Reading mutations in a minibinder against a sensory rhodopsin transducer

Target, a bacterial sensory rhodopsin transducer: MAGKKNWYFADGYLPEKVDNGLMEAHEALMFFNPSGLAVQVELSVFFSDRAPFKGIIIDVPAERVISIRLDNPADLGGALIPPLTQYALQVSASAPIVCQFGRVDTTQQALAYYVGVGYCED

Starting minibinder, 88 residues: GKEERKEFAEKVLKAAEEAAETSNTPSVMSTKFFKRLGEDLEEEDEEDFEEFVIKFNEKKQKEQGEEIKTNEELLKIIKEALEELLNQ

Modelled complex:
């Protein structure tokens, strides 16, 4: 089976929101479900200086990829991740799934793109 | 203004009632509520939504990460955050 049920991404640090007209700086978490059955994910957000925000439910349809924006509380069950704040993500899936973290930084002339593979386990 | 906030408040309450009726757990309810509210936002709602989210998160933080155990508890938090928004 492809993927793992538990994923951890320790290097969240949301850039400041910048509107330069082409691409917003942001961070995203991608879920890839190659299986024929829908997968439900529980996402939790951990901070260095405050209580975690737990229990965010995300449904990933069979044979689909979805992306959620970590700067958008509407994608996060209401969780607010402030810019320039250290945070980490924990994913618990109902069945094996593939996850990846990304940061797009457009606050400078050169676009910087970061991909975090994370740590995963069953 | 006050009239714009009243319209936003109606969107919040409608989304909250629908999410509560269709969700078995507070986690599912929270997800559905914020997703539906986000889909219903108009451009004039952006500031109110941002302030509402701040107040909602502040109320969850005061519970020091304690699990919300019922849809009724979540609905109370939503209404308190909304009331604070309407009173400023």

The site on the target combines a strand at Ile57, loops carrying Phe53, Gly55, Gly77, Gly78 and Leu80, and a helical stretch at Pro73 and Ala74. The binder meets it with its second and third helices. Every structure and outcome here reflects a prediction model's judgment, not an experiment. Mutations are always in the binder, and each mutant is made from and compared with the template, the best design so far.

Problem: What does p.Phe56Trp, in the third helix, do?

Solution: Computed binding stays about level, and the template is kept. The larger ring still lies against target Phe53 and adds Gly78, while binder Phe49 reaches target Ala74. However, binder Ser27 and Ser30 lose their hydrogen bonds to the target backbone, so gains and losses may cancel.

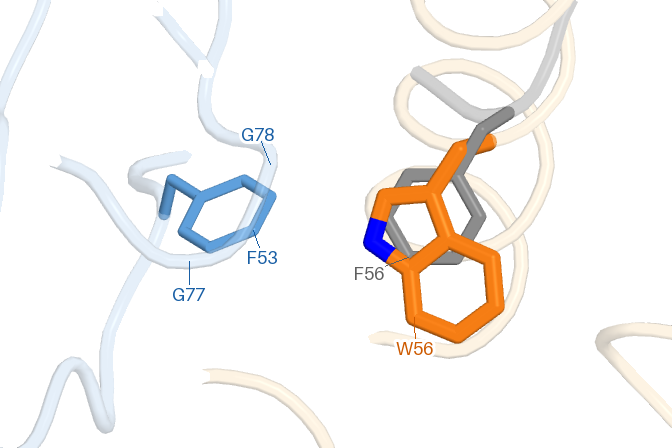
p.Phe56Trp beside target Phe53, Gly77 and Gly78, with the old side chain gray, the new one orange and target residues blue. Each close-up shows one of several predicted models, with close polar atoms joined by dashes; the text counts only contacts that most of the models share.

Problem: How do p.Ser27Asp, p.Thr31Glu and p.Ile54Leu fare together?

Solution: The mutant ranks far lower. Binder Ser27 and Thr31 hydrogen-bond to the backbone of target Gly55 and Ile57, respectively. The acids stay in contact but lose those bonds, plausibly because a carboxylate cannot donate as a hydroxyl does. Binder position 54 only grazes target Leu80 either way.

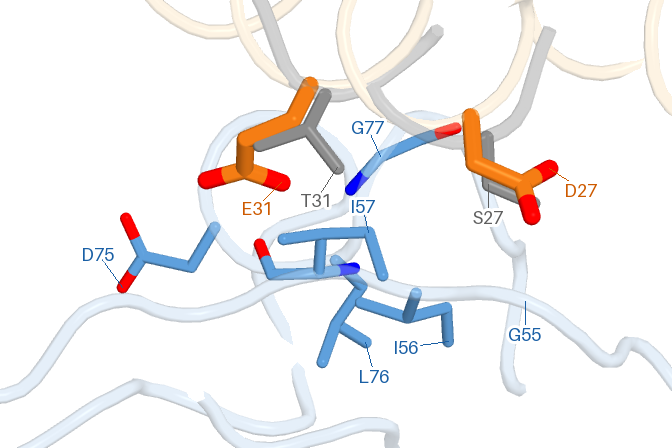
p.Thr31Glu and p.Ser27Asp near target Gly55, Ile56 and Ile57.

Problem: What follows from p.Thr31Ser, p.Phe34Trp and p.Asn57Ser?

Solution: Computed binding goes down sharply. Binder Trp34 adds a contact with target Ala74 and a backbone bond to Gly77, but Ser31 lets go of target Ile57. Binder Ser57 touches target Phe53 in place of asparagine's bonds to Gly78 and Leu80, and binder Ser27 and Ser30 lose their bonds too. No single mutation can be blamed.

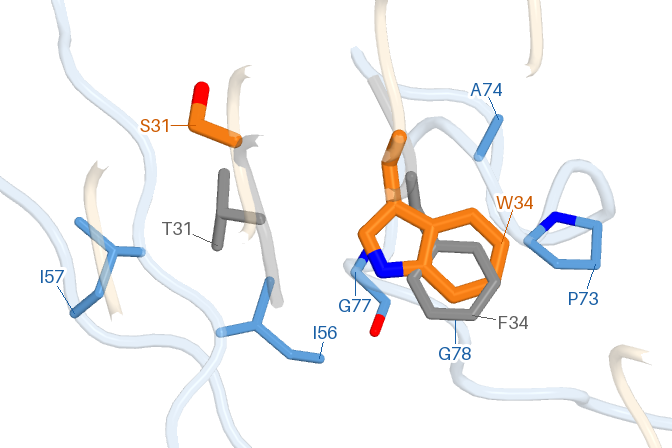
p.Phe34Trp and p.Thr31Ser with target Ile57, Ala74, Gly77 and Gly78.

Problem: What happens with p.Thr31Val, p.Phe34Lys and p.Val53Thr?

Solution: By the model, this mutant is much less likely to bind, and it cannot be placed reliably. Valine lacks the hydroxyl for bonding to target Ile57, lysine replaces the ring over target Gly77 and Gly78, and threonine brings polarity to target Pro73 and Leu80. Any of these might contribute.

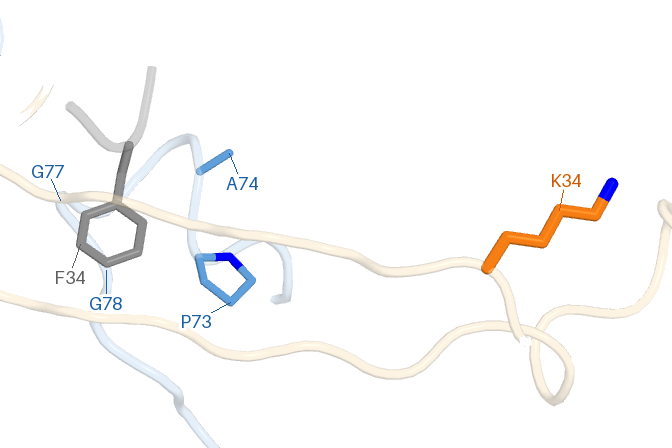
p.Phe34Lys, overlaid on the template's pose, near target Pro73, Ala74, Gly77 and Gly78.

Problem: Where do p.Thr31Met, p.Phe34Met and p.Gly65Arg leave the design?

Solution: It ranks much lower, with its position on the target uncertain. Flexible methionines replace both the hydroxyl at target Ile57 and the ring over the target's glycines, hinting that hydrophobicity alone is not enough. The arginine, in a binder loop that skims target Ala51, may also matter.

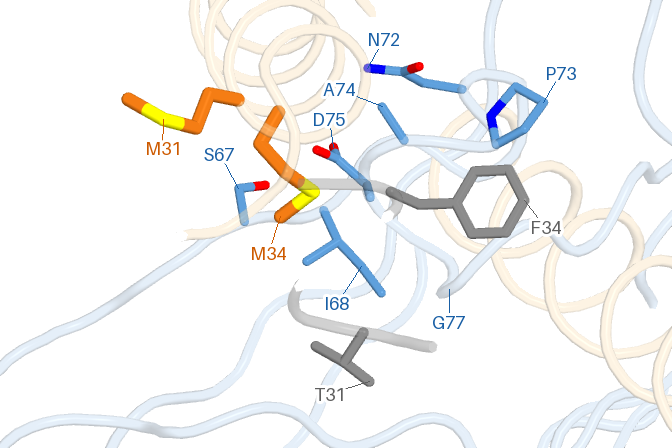
p.Phe34Met and p.Thr31Met, overlaid on the template's pose, near target Pro73, Ala74 and Gly77.

Problem: How does the model view p.Phe34His, p.Ile54Val and p.Asn57Leu?

Solution: The set is computed to be strongly unfavorable, and no dependable complex emerges. Histidine offers a smaller, more polar ring to the target's glycines, and leucine cannot repeat asparagine's bonds to target Gly78 and Leu80. Binder Ile54 had little contact to lose.

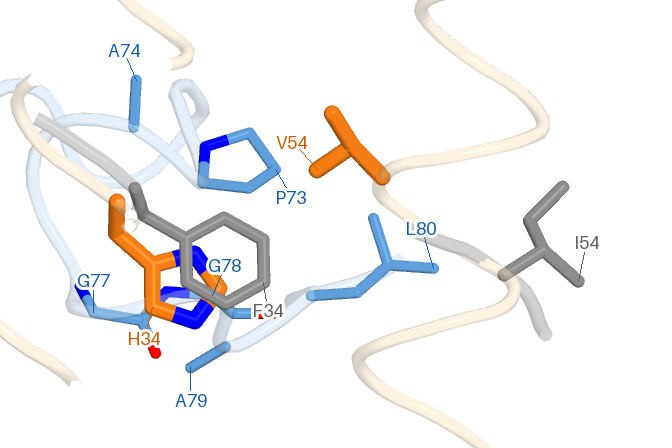
p.Phe34His and p.Ile54Val, overlaid on the template's pose, near target Gly77, Gly78 and Leu80.

Problem: What is the effect of p.Ser30Asn, p.Val53Met and p.Gly65Phe?

Solution: Computed binding goes down steeply. Binder Asn30 preserves the bond to target Gly77, while Met53 keeps target Pro73 but trades Leu80 for Gly78. Binder Phe65 finds no lasting partner, and Ser27 loses its bond to target Gly55. These modest shifts hardly explain so large a drop.

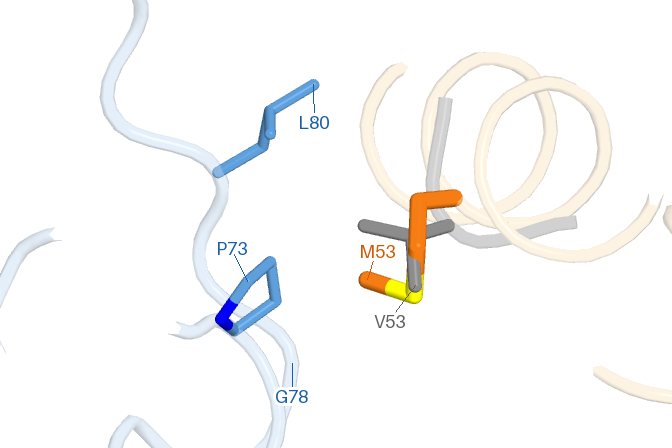
p.Val53Met among target Pro73, Gly78 and Leu80.

Problem: What comes of p.Thr31Trp, p.Gly38Trp and p.Asn57Met?

Solution: The mutant is far less likely to bind, by the model, which settles on no clear arrangement. Bulky rings replace a small threonine at target Ile57 and a glycine near target Ala74, so crowding is possible. Methionine also removes the amide that bonded to target Gly78 and Leu80.

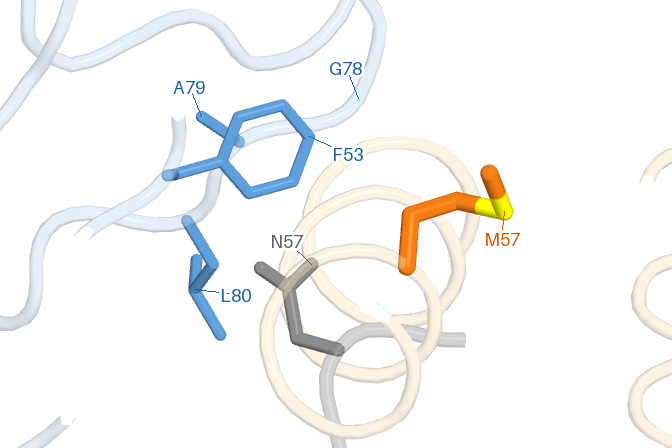
p.Asn57Met, overlaid on the template's pose, near target Phe53, Gly78, Ala79 and Leu80.

Problem: How do p.Phe49Gly, p.Lys60Ala and p.Gly65Ser compare with the template?

Solution: The mutant ranks lower. Alanine cannot reach target Phe53 as the long lysine did, and light contacts with target Ala74 and Ala51 vanish. Binder Ser30 also loses target Gly77, and Val53 loses target Leu80. Glycine may additionally loosen the third helix.

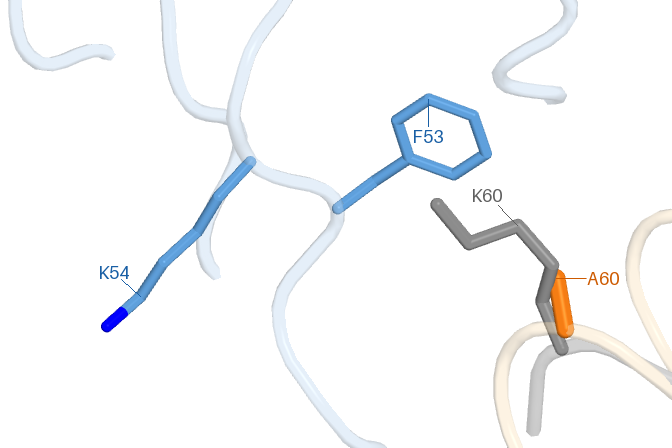
p.Lys60Ala beside target Phe53 and Lys54.

Problem: What do p.Phe34Leu, p.Lys60Glu and p.Gln61Arg do together?

Solution: They are computed to be very unfavorable, leaving the binder's placement in doubt. The ring over the target's glycines goes, and the charge beside target Phe53 reverses. Binder Gln61 lay against target Arg50 and bonded to the Ala51 backbone, so an arginine there might meet repulsion.

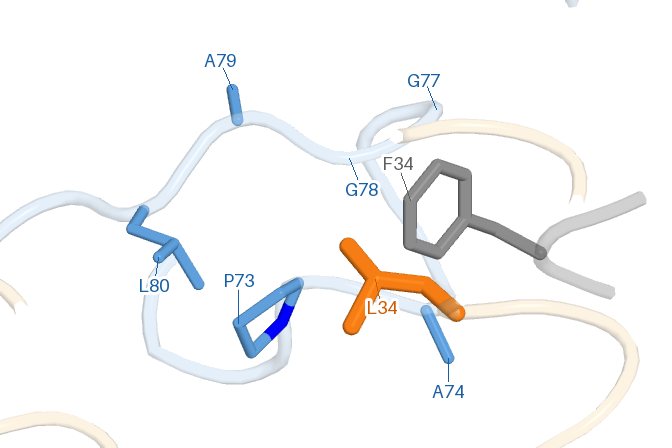
p.Phe34Leu near target Ala74, Gly77, Gly78 and Leu80.

Problem: What does p.Lys35Arg, in the second helix, change?

Solution: The rank is essentially unchanged, and the template stays. Both long, positive side chains merely brush target Ala74, so the swap probably makes little difference to the target.

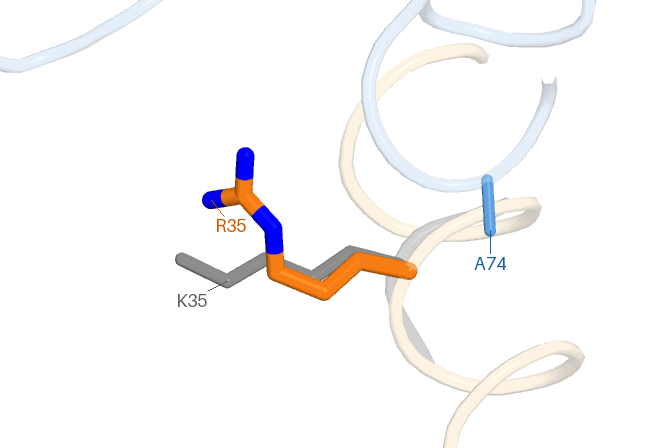
p.Lys35Arg next to target Ala74.

Problem: What does p.Ser30Arg, in the same helix, change?

Solution: Computed binding goes up, and this mutant becomes the template. Serine bonded only to target Gly77. Arginine keeps that bond, adds bonds to the backbone of target Lys54 and Gly55, and rests against Phe53 and Gly77. Its reach and hydrogen-bond donors appear to bridge the two target loops. Binder Phe49 also gains target Ala74, although Ser27 loses its bond to target Gly55 and Asn57 its contact with target Ala79.

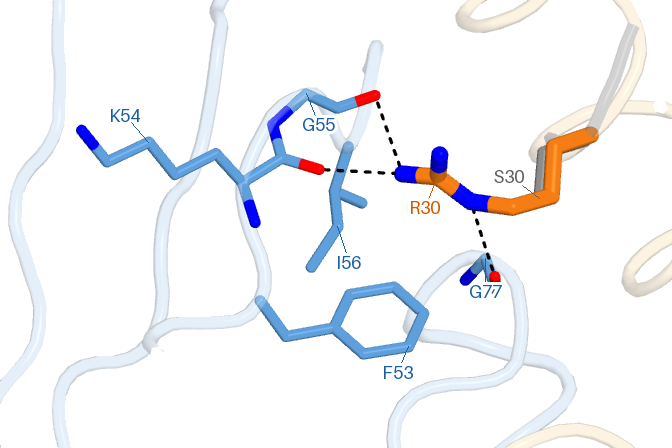
p.Ser30Arg with target Phe53, Lys54, Gly55 and Gly77.

Problem: With Arg30 in place, how do p.Thr31Leu, p.Val53Asp and p.Asn57His fare?

Solution: The mutant ranks far lower and has no trustworthy docking position. Leucine cannot hydrogen-bond to target Ile57 through its side chain, and aspartate puts a charge against nonpolar target Pro73 and Leu80. Histidine alters the group bonding to target Gly78 and Leu80. Their effects cannot be separated here.

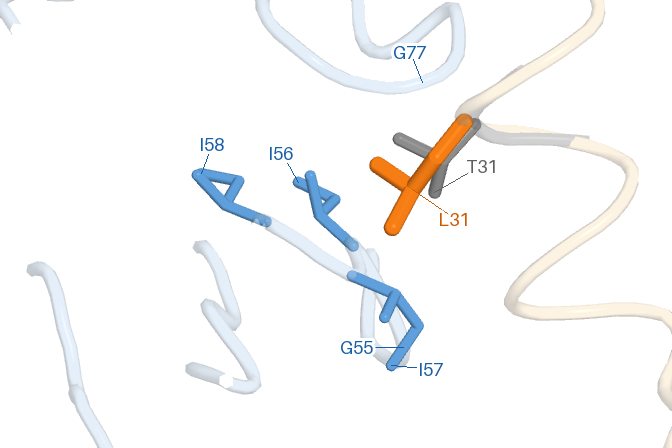
p.Thr31Leu, overlaid on the template's pose, near target Gly55, Ile56 and Ile57.

Problem: What is the result of p.Arg30Ile?

Solution: By the model, it is less likely to bind. Isoleucine still touches target Phe53 but makes none of the bonds to Lys54, Gly55 and Gly77, and binder Val28 slips off target Ile57. This suggests that arginine's polar tip supplies something nonpolar contact cannot.

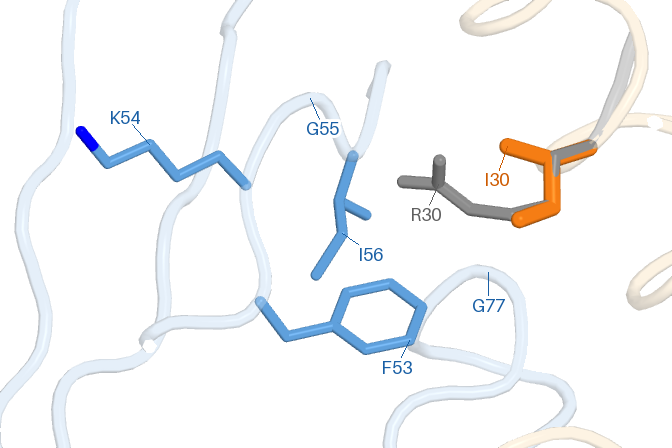
p.Arg30Ile with target Phe53, Lys54, Gly55 and Gly77.

Problem: How does p.Asn57His behave alone?

Solution: It is computed to be roughly neutral and is not carried forward. Histidine keeps the bond to target Gly78 and exchanges Leu80 for Phe53. The binder gains contacts around target Pro73 and Ala74, while its Val53, Lys60 and Gln61 each lose one. The earlier drop with this histidine therefore probably involved its companion mutations.

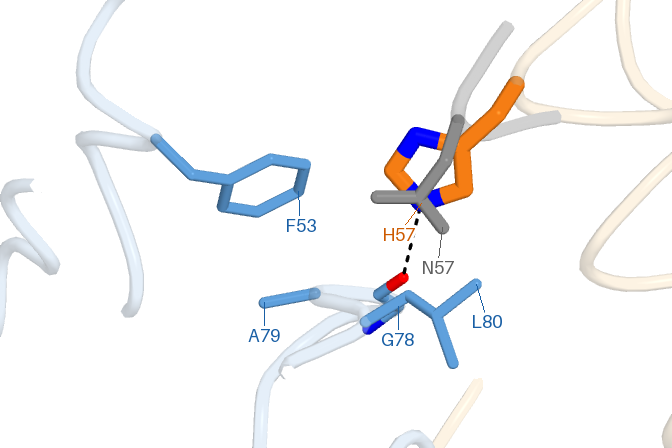
p.Asn57His near target Phe53, Gly78 and Leu80.

Problem: How does p.Phe34Leu behave alone?

Solution: Computed binding goes down a long way. Leucine still meets target Gly77 and Gly78 and even adds Ala74, so the contacts do not explain the loss. Glycines leave their backbone exposed, and a flat ring of phenylalanine's size may fit it especially well.

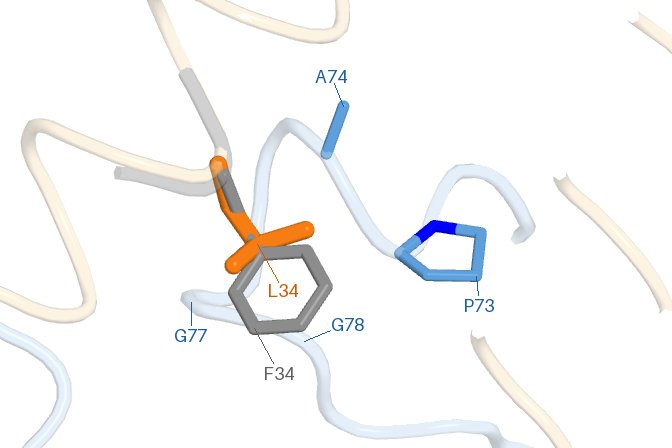
p.Phe34Leu against target Pro73, Ala74, Gly77 and Gly78.

Problem: What do p.Ser27Asn, p.Val28Glu and p.Thr31Ser bring?

Solution: The mutant ranks higher and becomes the template. Binder Asn27 stays against target Gly55 and Ile57, while Glu28 largely withdraws from that isoleucine. Binder Ser31 keeps threonine's contact and backbone bond there, unlike in its earlier combination. Binder Phe34 and Lys35 engage target Ala74 and Phe49 reaches target Pro73, while Val53 and Asn57 release target Leu80. A small shift in seating may be responsible, but no one mutation can take the credit.

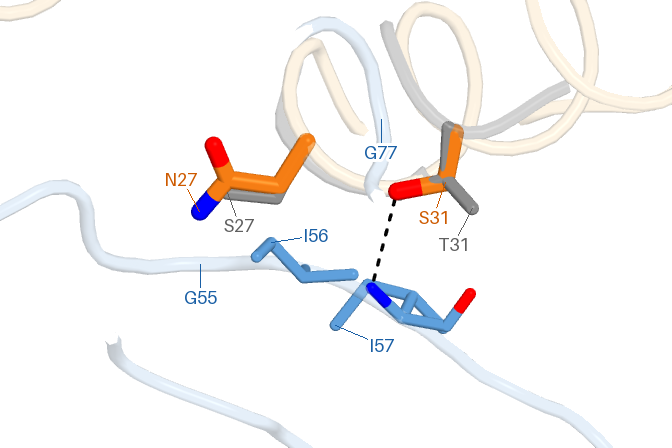
p.Thr31Ser and p.Ser27Asn near target Gly55, Ile56 and Ile57.

The best design overall carries p.Ser27Asn, p.Val28Glu, p.Ser30Arg and p.Thr31Ser. It ranks higher than the start, and its interface is predicted with confidence.

Final sequence: GKEERKEFAEKVLKAAEEAAETSNTPNEMRSKFFKRLGEDLEEEDEEDFEEFVIKFNEKKQKEQGEEIKTNEELLKIIKEALEELLNQ

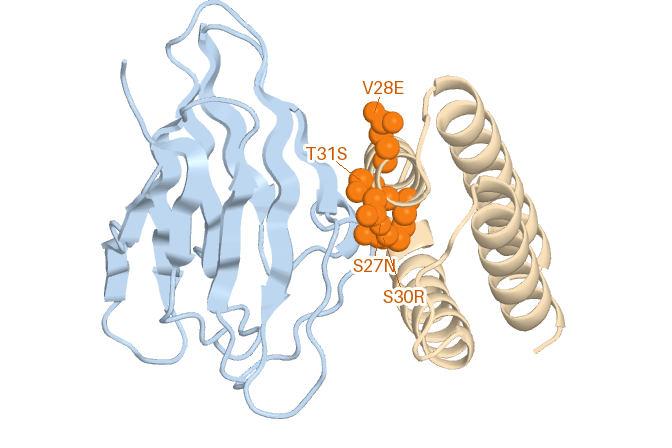
The final complex, with the target pale blue, the binder pale orange and the side chains that differ from the start as orange spheres.

The predictions favor a binder that hydrogen-bonds to this target's exposed backbone and covers its glycine-rich loop. Single mutations give the clearest guidance: arginine at binder position 30, reaching target Lys54, Gly55 and Gly77, and phenylalanine at 34, over target Ala74, Gly77 and Gly78. Position 31 appears to need a small hydroxyl side chain for target Ile57, and position 57 a donor such as asparagine or histidine for target Gly78.

Around this core, the favored design sets Asn27 against target Gly55 and Ile57, nonpolar Phe49 and Val53 against target Pro73, and the long Lys60 against target Phe53. Binder position 35, which bonds to target Ala74 through its backbone, tolerated lysine or arginine where tested.

The predictions argue against isoleucine at 30 and leucine at 34. On weaker evidence from combined mutations, they also discourage other replacements at 34, acidic or hydrophobic residues at 31, polar ones at 53, and shortening the side chains at 49 and 60.